# Side-chain swaps in a nanobody against a TrmB domain protein

Our target is a bacterial protein containing a TrmB transcription regulator N-terminal domain. The site combines a stretch near its N terminus, a helix end running into a loop, and neighbouring strands. Every structure and outcome here is a computational prediction, and nothing comes from an assay.

Here is the target: MNNDHAKPSMNQEIFKLGFGVETISVYLLCCGLTDQGAVISTKNLLGVWNGKPEALYEGIKILEERNILLKIISDLEDKSVYKLTDIKSWKP

And here is the starting nanobody: QVQLQESGGGLVQAGGSLRLSCAVSGITVSTSTLYWYRQAPGKQRELVAIIGNGFPPLYADSAKGRFTISRDNTKNTVYLQMDNLKPEDTAVYYCNAFRRLADYWGQGTQVTVSS

This is the structural model for those sequences.
Amino acid sequence: MNNDHAKPSMNQEIFKLGFGVETISVYLLCCGLTDQGAVISTKNLLGVWNGKPEALYEGIKILEERNILLKIISDLEDKSVYKLTDIKSWKP
Amino acid sequence: QVQLQESGGGLVQAGGSLRLSCAVSGITVSTSTLYWYRQAPGKQRELVAIIGNGFPPLYADSAKGRFTISRDNTKNTVYLQMDNLKPEDTAVYYCNAFRRLADYWGQGTQVTVSS
Repeated sequence: MNNDHAKPSMNQEIFKLGFGVETISVYLLCCGLTDQGAVISTKNLLGVWNGKPEALYEGIKILEERNILLKIISDLEDKSVYKLTDIKSWKP
Repeated sequence: QVQLQESGGGLVQAGGSLRLSCAVSGITVSTSTLYWYRQAPGKQRELVAIIGNGFPPLYADSAKGRFTISRDNTKNTVYLQMDNLKPEDTAVYYCNAFRRLADYWGQGTQVTVSS
């Protein structure tokens, strides 16, 4: 039996950084994609995002500025790919 | 816990091929996103390829058309097939996973491509 359910799927420090609900929601969606072995891409995030697209893009930008997300592929087809980072790299 | 071990590097002439392996323990490859990175001397580590679920493998521009990432779920192992190798591909190649809020890296395997 795999004990994965005893391990955090997200870091609760996200709630201490002064982010609004939409930015926190973007982070949580990224955590969910990562837990499934899926890629964090603009396309995948848009596919599950319930709000206005500009709020998603702003959330991504904010997470990048704090080193919570790292852009690892910039595609000409606007299919940027991201990766979550270790808490040690976050800018408080 | 999570351990990643690369192998399969070596010296090869330009135009040749190598297959790198990353043996993984502590996480299940079939349900995770795995990465290959490389670092040439004096340069920053750069992404090479990504494999995961629900998407075709993704490649950095420098690798497209020449490299193929794959996995064998029964061996819990990820591979990088590198074809038409060039001297610019000379680097230490690293396997990487992000799991339980942390990055895990292998020790790397050296690839040297002579002209």

Numbering runs sequentially along each chain and follows no antibody scheme. At the outset, the binder's CDR1 and CDR2 meet the target's Q36 to V39, its framework rests against the strands, and its CDR3 reaches the target's D4 and K83. Each candidate is built from the best so far, which we call the working design, and compared with it.

## Y59F

We begin in CDR2 with Y59F, which is expected to leave affinity about the same. Tyrosine and phenylalanine both just graze the target's I73, so the hydroxyl seems to contribute little. We keep tyrosine.

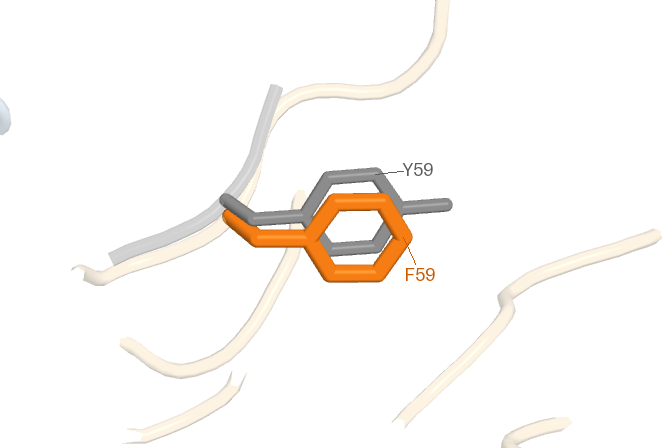
Y59F, with the old side chain gray and the new one orange; target residues, blue in close-ups, are too distant to appear here. Dashes in these pictures mark polar contacts in a single prediction; some don't hold up in repeat predictions, and the text doesn't count them.

## F98W

In CDR3, F98W is expected to reduce affinity sharply. The phenylalanine lies against the target's L84 and T85, whereas the tryptophan candidate has no reliable bound structure. The larger ring may not fit.

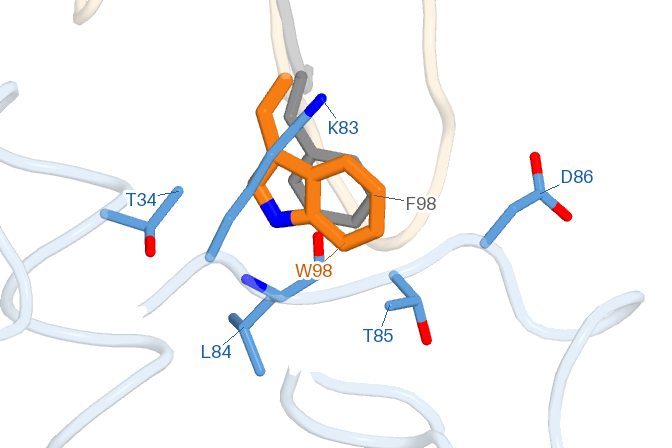
F98W laid onto the earlier pose, with target T34 and K83 to D86.

## R100E and D103E

Together, the CDR3 swaps R100E and D103E are expected to reduce affinity. The binder's R100 forms a salt bridge with the target's D4 and rests against K7, while its D103 pairs with the target's K83. One swap reverses a charge and the other lengthens an acid. The resulting pose is uncertain, and we cannot blame either alone.

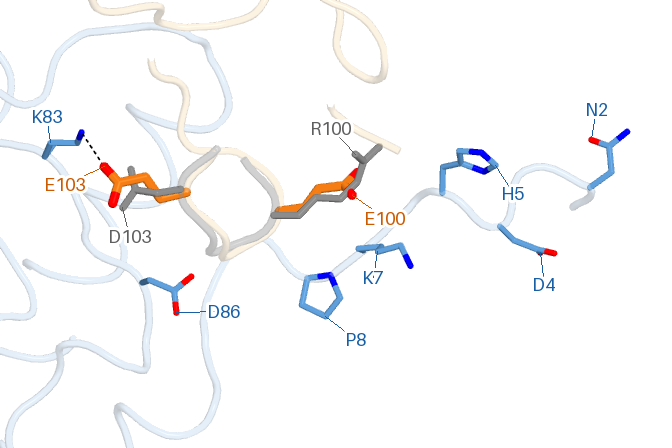
R100E and D103E, with target residues including D4, K7 and K83.

## F98Y

With F98Y, we expect a large reduction in affinity. Only a hydroxyl is added to the ring that meets the target's L84 and T85, yet no convincing pose emerges. Perhaps there is no room or partner for it.

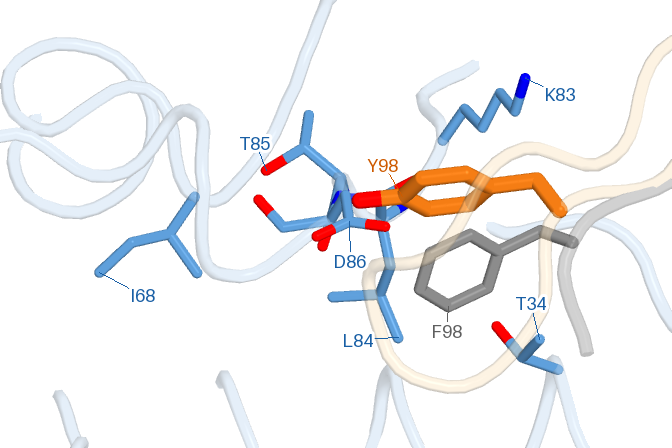
F98Y laid onto the earlier pose, with target T34, I68 and K83 to D86.

## F98L

F98L is expected to reduce affinity, though less severely. Leucine stays hydrophobic but gives up the flat face presented to the target's L84 and T85. Its pose is unreliable, so a poorer shape match is only an inference.

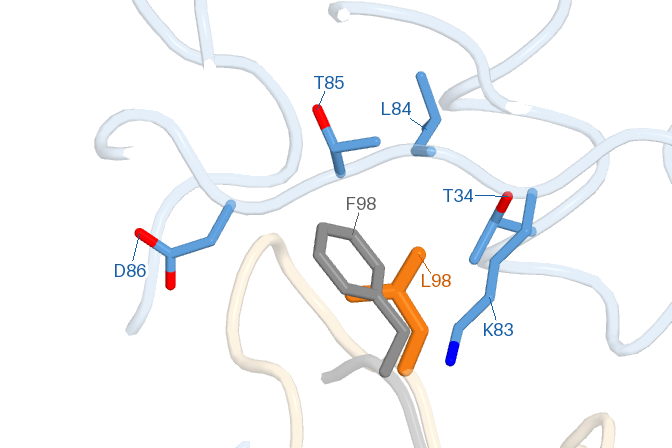
F98L beside target T34 and K83 to D86.

## D103I

Expected affinity is greatly reduced by D103I. Isoleucine cannot replace the binder aspartate's salt bridge to the target's K83, and the complex is no longer placed with confidence. That charge pair probably matters.

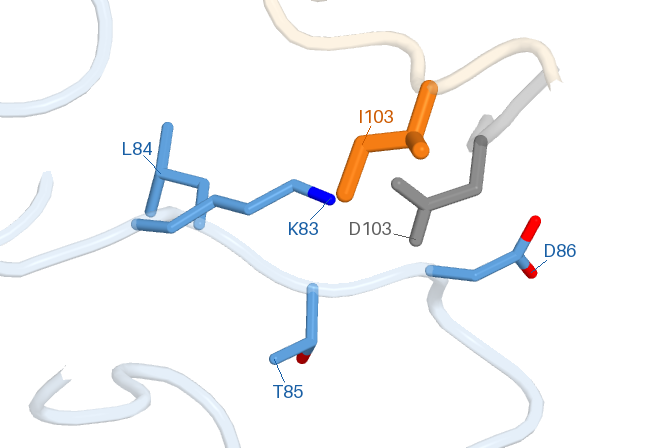
D103I laid onto the earlier pose, with target K83 to D86.

## L58F

Back in CDR2, L58F is expected to reduce affinity. Leucine only brushes the target's V39, I73 and V81. That hydrophobic patch might seem to invite a ring, but phenylalanine yields no dependable pose, possibly through crowding.

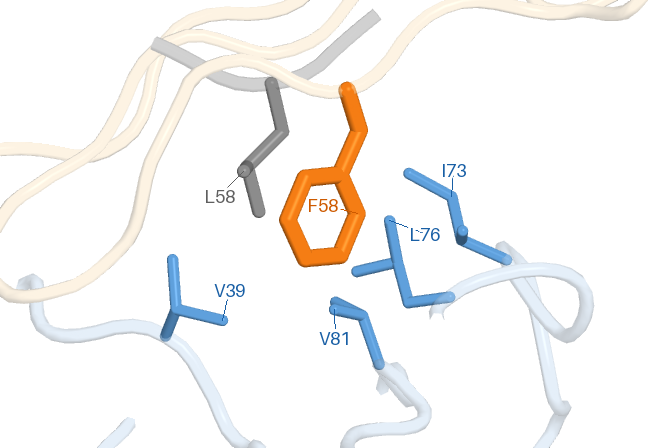
L58F with target V39, I73, L76 and V81.

## N53H

For N53H, also in CDR2, we expect reduced affinity. The binder's asparagine hydrogen-bonds to the backbone of the target's Q36, and its own backbone bonds to that of G37. Histidine leaves the pose in doubt, and may be awkward so close to the target's main chain.

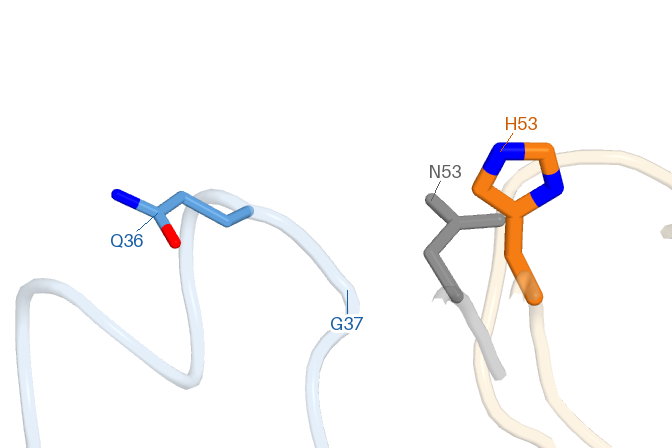
N53H beside target Q36 and G37.

## T31L

In CDR1, T31L is expected to enhance affinity. Threonine skims the target's D35, Q36 and G37, while leucine makes a backbone-to-backbone hydrogen bond with G37. The binder's R99 also gains a bond to the backbone of the target's D35. The benefit may therefore come from how the loops settle. L31 joins the working design.

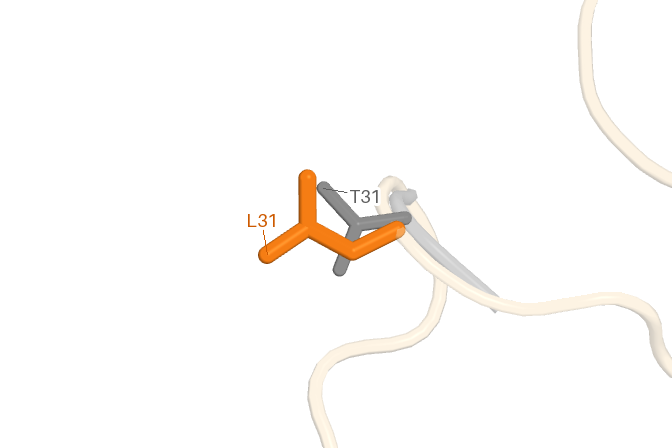
T31L, with no target residue near enough to draw.

## N53S

N53S is expected to reduce affinity greatly. Asparagine's bonds to the target's Q36 and G37 give way to a pose we cannot trust. Serine can also hydrogen-bond, and the contacts do not tell us why it fares poorly in this setting.

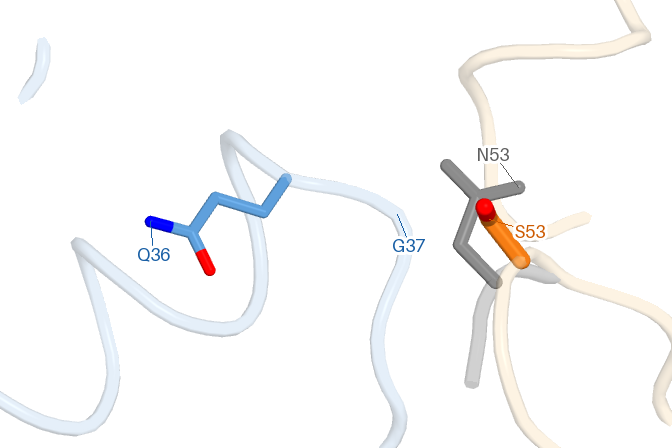
N53S beside target Q36 and G37.

## T33N

A steep reduction in affinity is expected from T33N in CDR1. The binder's threonine hydrogen-bonds to the target's backbone at G37 and A38, and asparagine gives no credible pose. Its longer side chain may put the polar group in the wrong place.

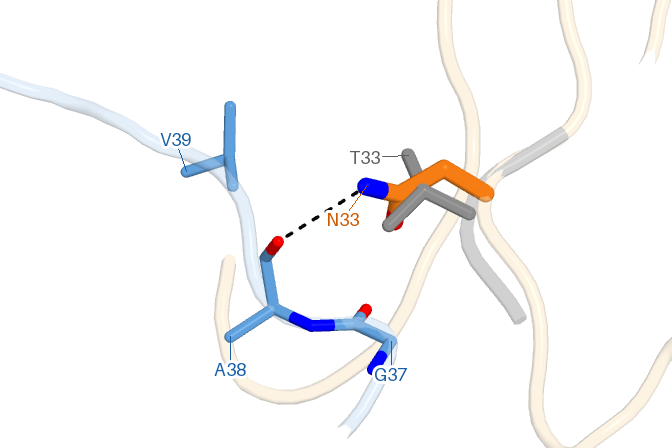
T33N with target G37, A38 and V39.

## F98I

F98I is expected to reduce affinity. In the working design, phenylalanine packs against the target's T34, K83, L84 and T85. Isoleucine keeps only T34 and K83, and the binder's L101 loses the target's P8. The branched side chain apparently covers this surface less well, so F98 stays.

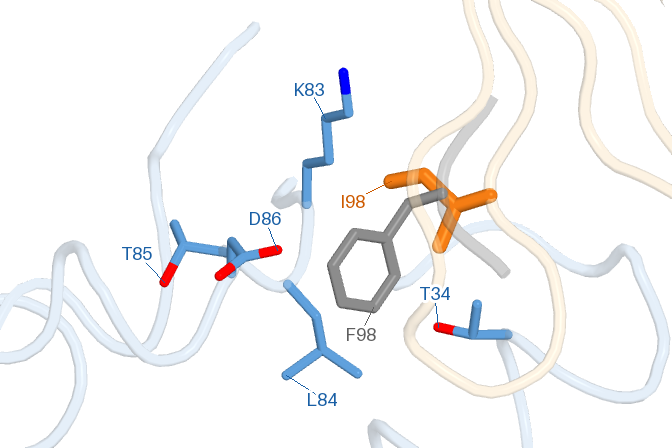
F98I beside target T34 and K83 to D86.

## L31D

We expect essentially unchanged affinity from L31D. Aspartate keeps the backbone bond to the target's G37 despite its very different chemistry, which supports the idea that this position works through its main chain. Leucine remains.

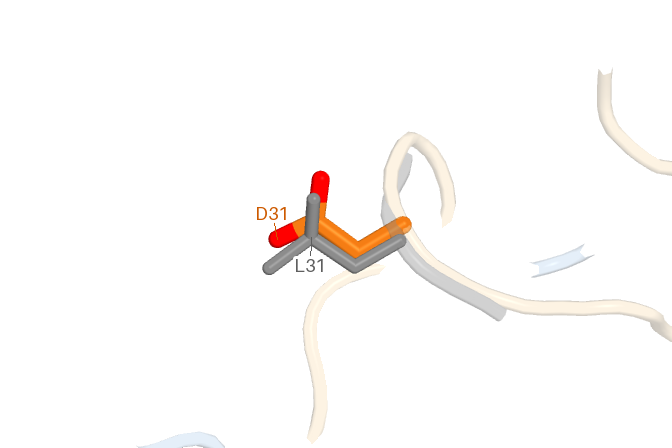
L31D, with no target residue close enough to show.

## S32A

S32A, in CDR1, is expected to enhance affinity greatly. Serine and alanine both hardly reach the target's G37, but the pose shifts. The binder's I27 now packs against the target's D4, the backbone of its T28 bonds to D4, and its I50 meets the target's V81. In exchange, the binder's F55 leaves the target's V39, and its F98 leaves L84 and T85.

Removing the hydroxyl may let CDR1 sit differently and engage the target's N terminus. We carry A32 forward.

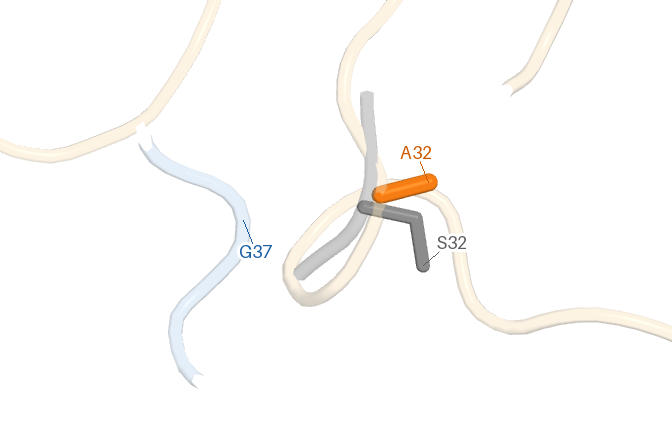
S32A next to target G37.

## T33D

Affinity is expected to be reduced by T33D. In the shifted pose, threonine rests against the target's V39, as does aspartate. The binder's N53 gains packing with the target's G37, but its R99 loses packing with D4, and its D61 comes near the target's like-charged D75. Those indirect changes may explain the cost.

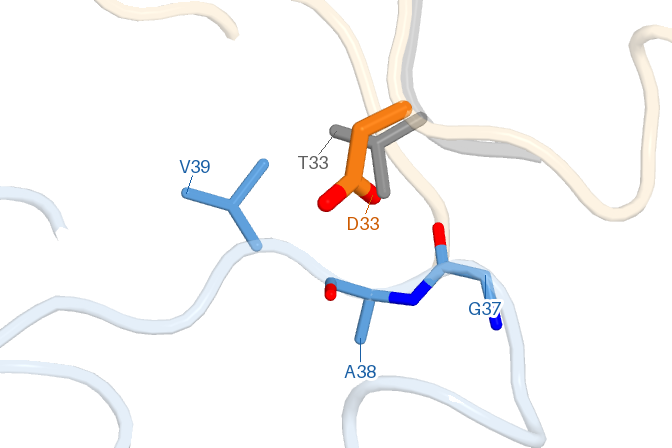
T33D with target G37, A38 and V39.

## N53S and R100G

Made together, N53S and R100G are expected to enhance affinity. Serine preserves asparagine's bonds to the target's Q36 and G37. Glycine gives up arginine's packing and salt bridge with the target's D4 and its bond to the H5 backbone, and merely grazes A6 and K7.

Elsewhere, the binder's T28 gains packing with the target's D4, its R99 with A6, and its L31 shows the backbone bond to G37. Packing is lost from the binder's I50, R99 and L101 to the target's V81, D4 and D86, respectively.

Remember that N53S alone fared very poorly before S32A. Either the shifted pose or the glycine might accommodate it, and we cannot divide the credit. Both swaps enter the working design.

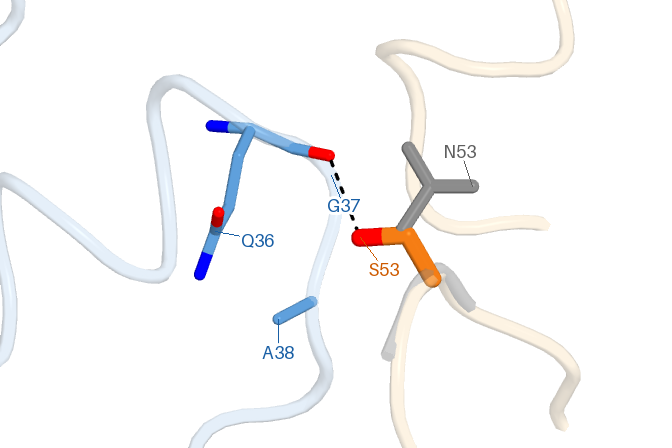
N53S with target Q36, G37 and A38.

## A32L

A32L is expected to reduce affinity markedly. Alanine sits at the edge of contact with the target's G37, and leucine leaves no trustworthy pose. This position probably needs to stay small.

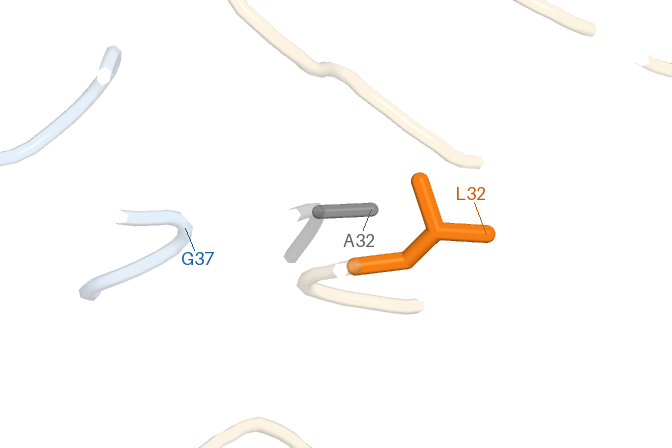
A32L next to target G37.

## R99Y

From R99Y in CDR3, we expect a large reduction in affinity. Arginine forms a salt bridge with the target's D4, packs against A6 and bonds to the backbone of D35. Tyrosine keeps A6 and adds packing and a backbone bond at K7, but loses the other links.

The pose shifts too. The binder's T33 bonds to the target's A38 backbone and its F98 regains L84 and T85, while its I27 and T28 let go of D4. The new contacts apparently cannot make up for losing that hold. We keep arginine.

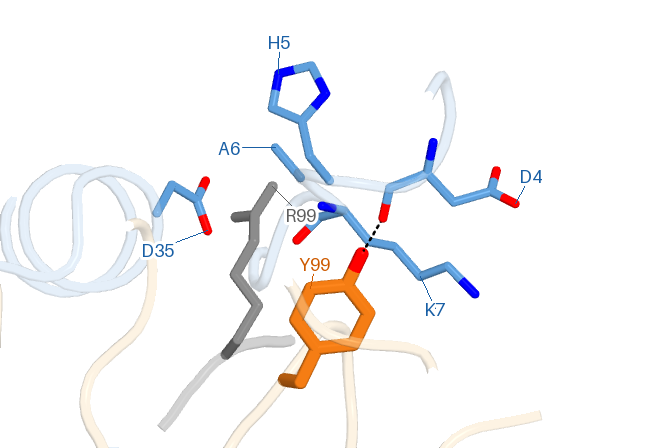
R99Y with target D4 to K7 and D35.

## The resulting design

The best design carries T31L, S32A, N53S and R100G. It is expected to have greatly enhanced affinity over the start, and its interface is modelled with confidence.

Here is its sequence: QVQLQESGGGLVQAGGSLRLSCAVSGITVSLATLYWYRQAPGKQRELVAIIGSGFPPLYADSAKGRFTISRDNTKNTVYLQMDNLKPEDTAVYYCNAFRGLADYWGQGTQVTVSS

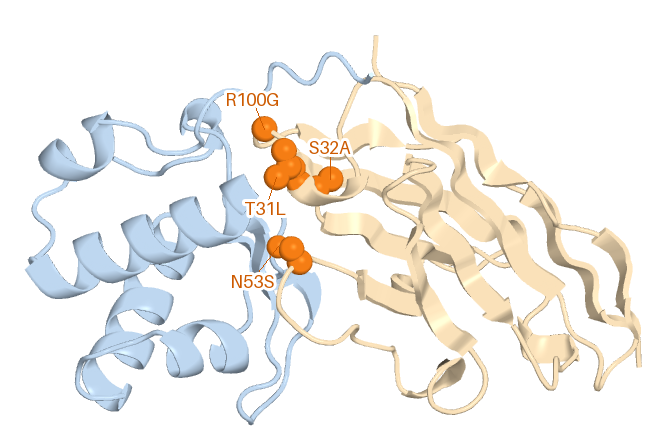
The final complex, target pale blue and binder pale orange, with side chains that differ from the start as orange spheres.

## What this target wants

The predictions favor a binder that holds the target's D4 with a salt bridge from R99, supported by I27 and T28 in CDR1. At the target's K83, they favor an aspartate at binder position 103, with Y35 and F98 packed against the lysine. Phenylalanine beats every replacement tried at 98.

Along the target's Q36 and G37, they favor backbone hydrogen bonding from binder positions 31, 33 and 53. That means threonine at 33, a small polar residue at 53, depending on context, and a tiny nonpolar neighbour at 32. Position 31 accepts leucine or aspartate. Around this core, the binder's hydrophobic L47, F55 and L101 cover the target's I73, A38 and L84, respectively.

Avoid extra bulk at binder positions 32, 58 and 98, and avoid removing the charges at 99 and 103. Not every salt bridge needs protecting, though: the best design does without the one from R100.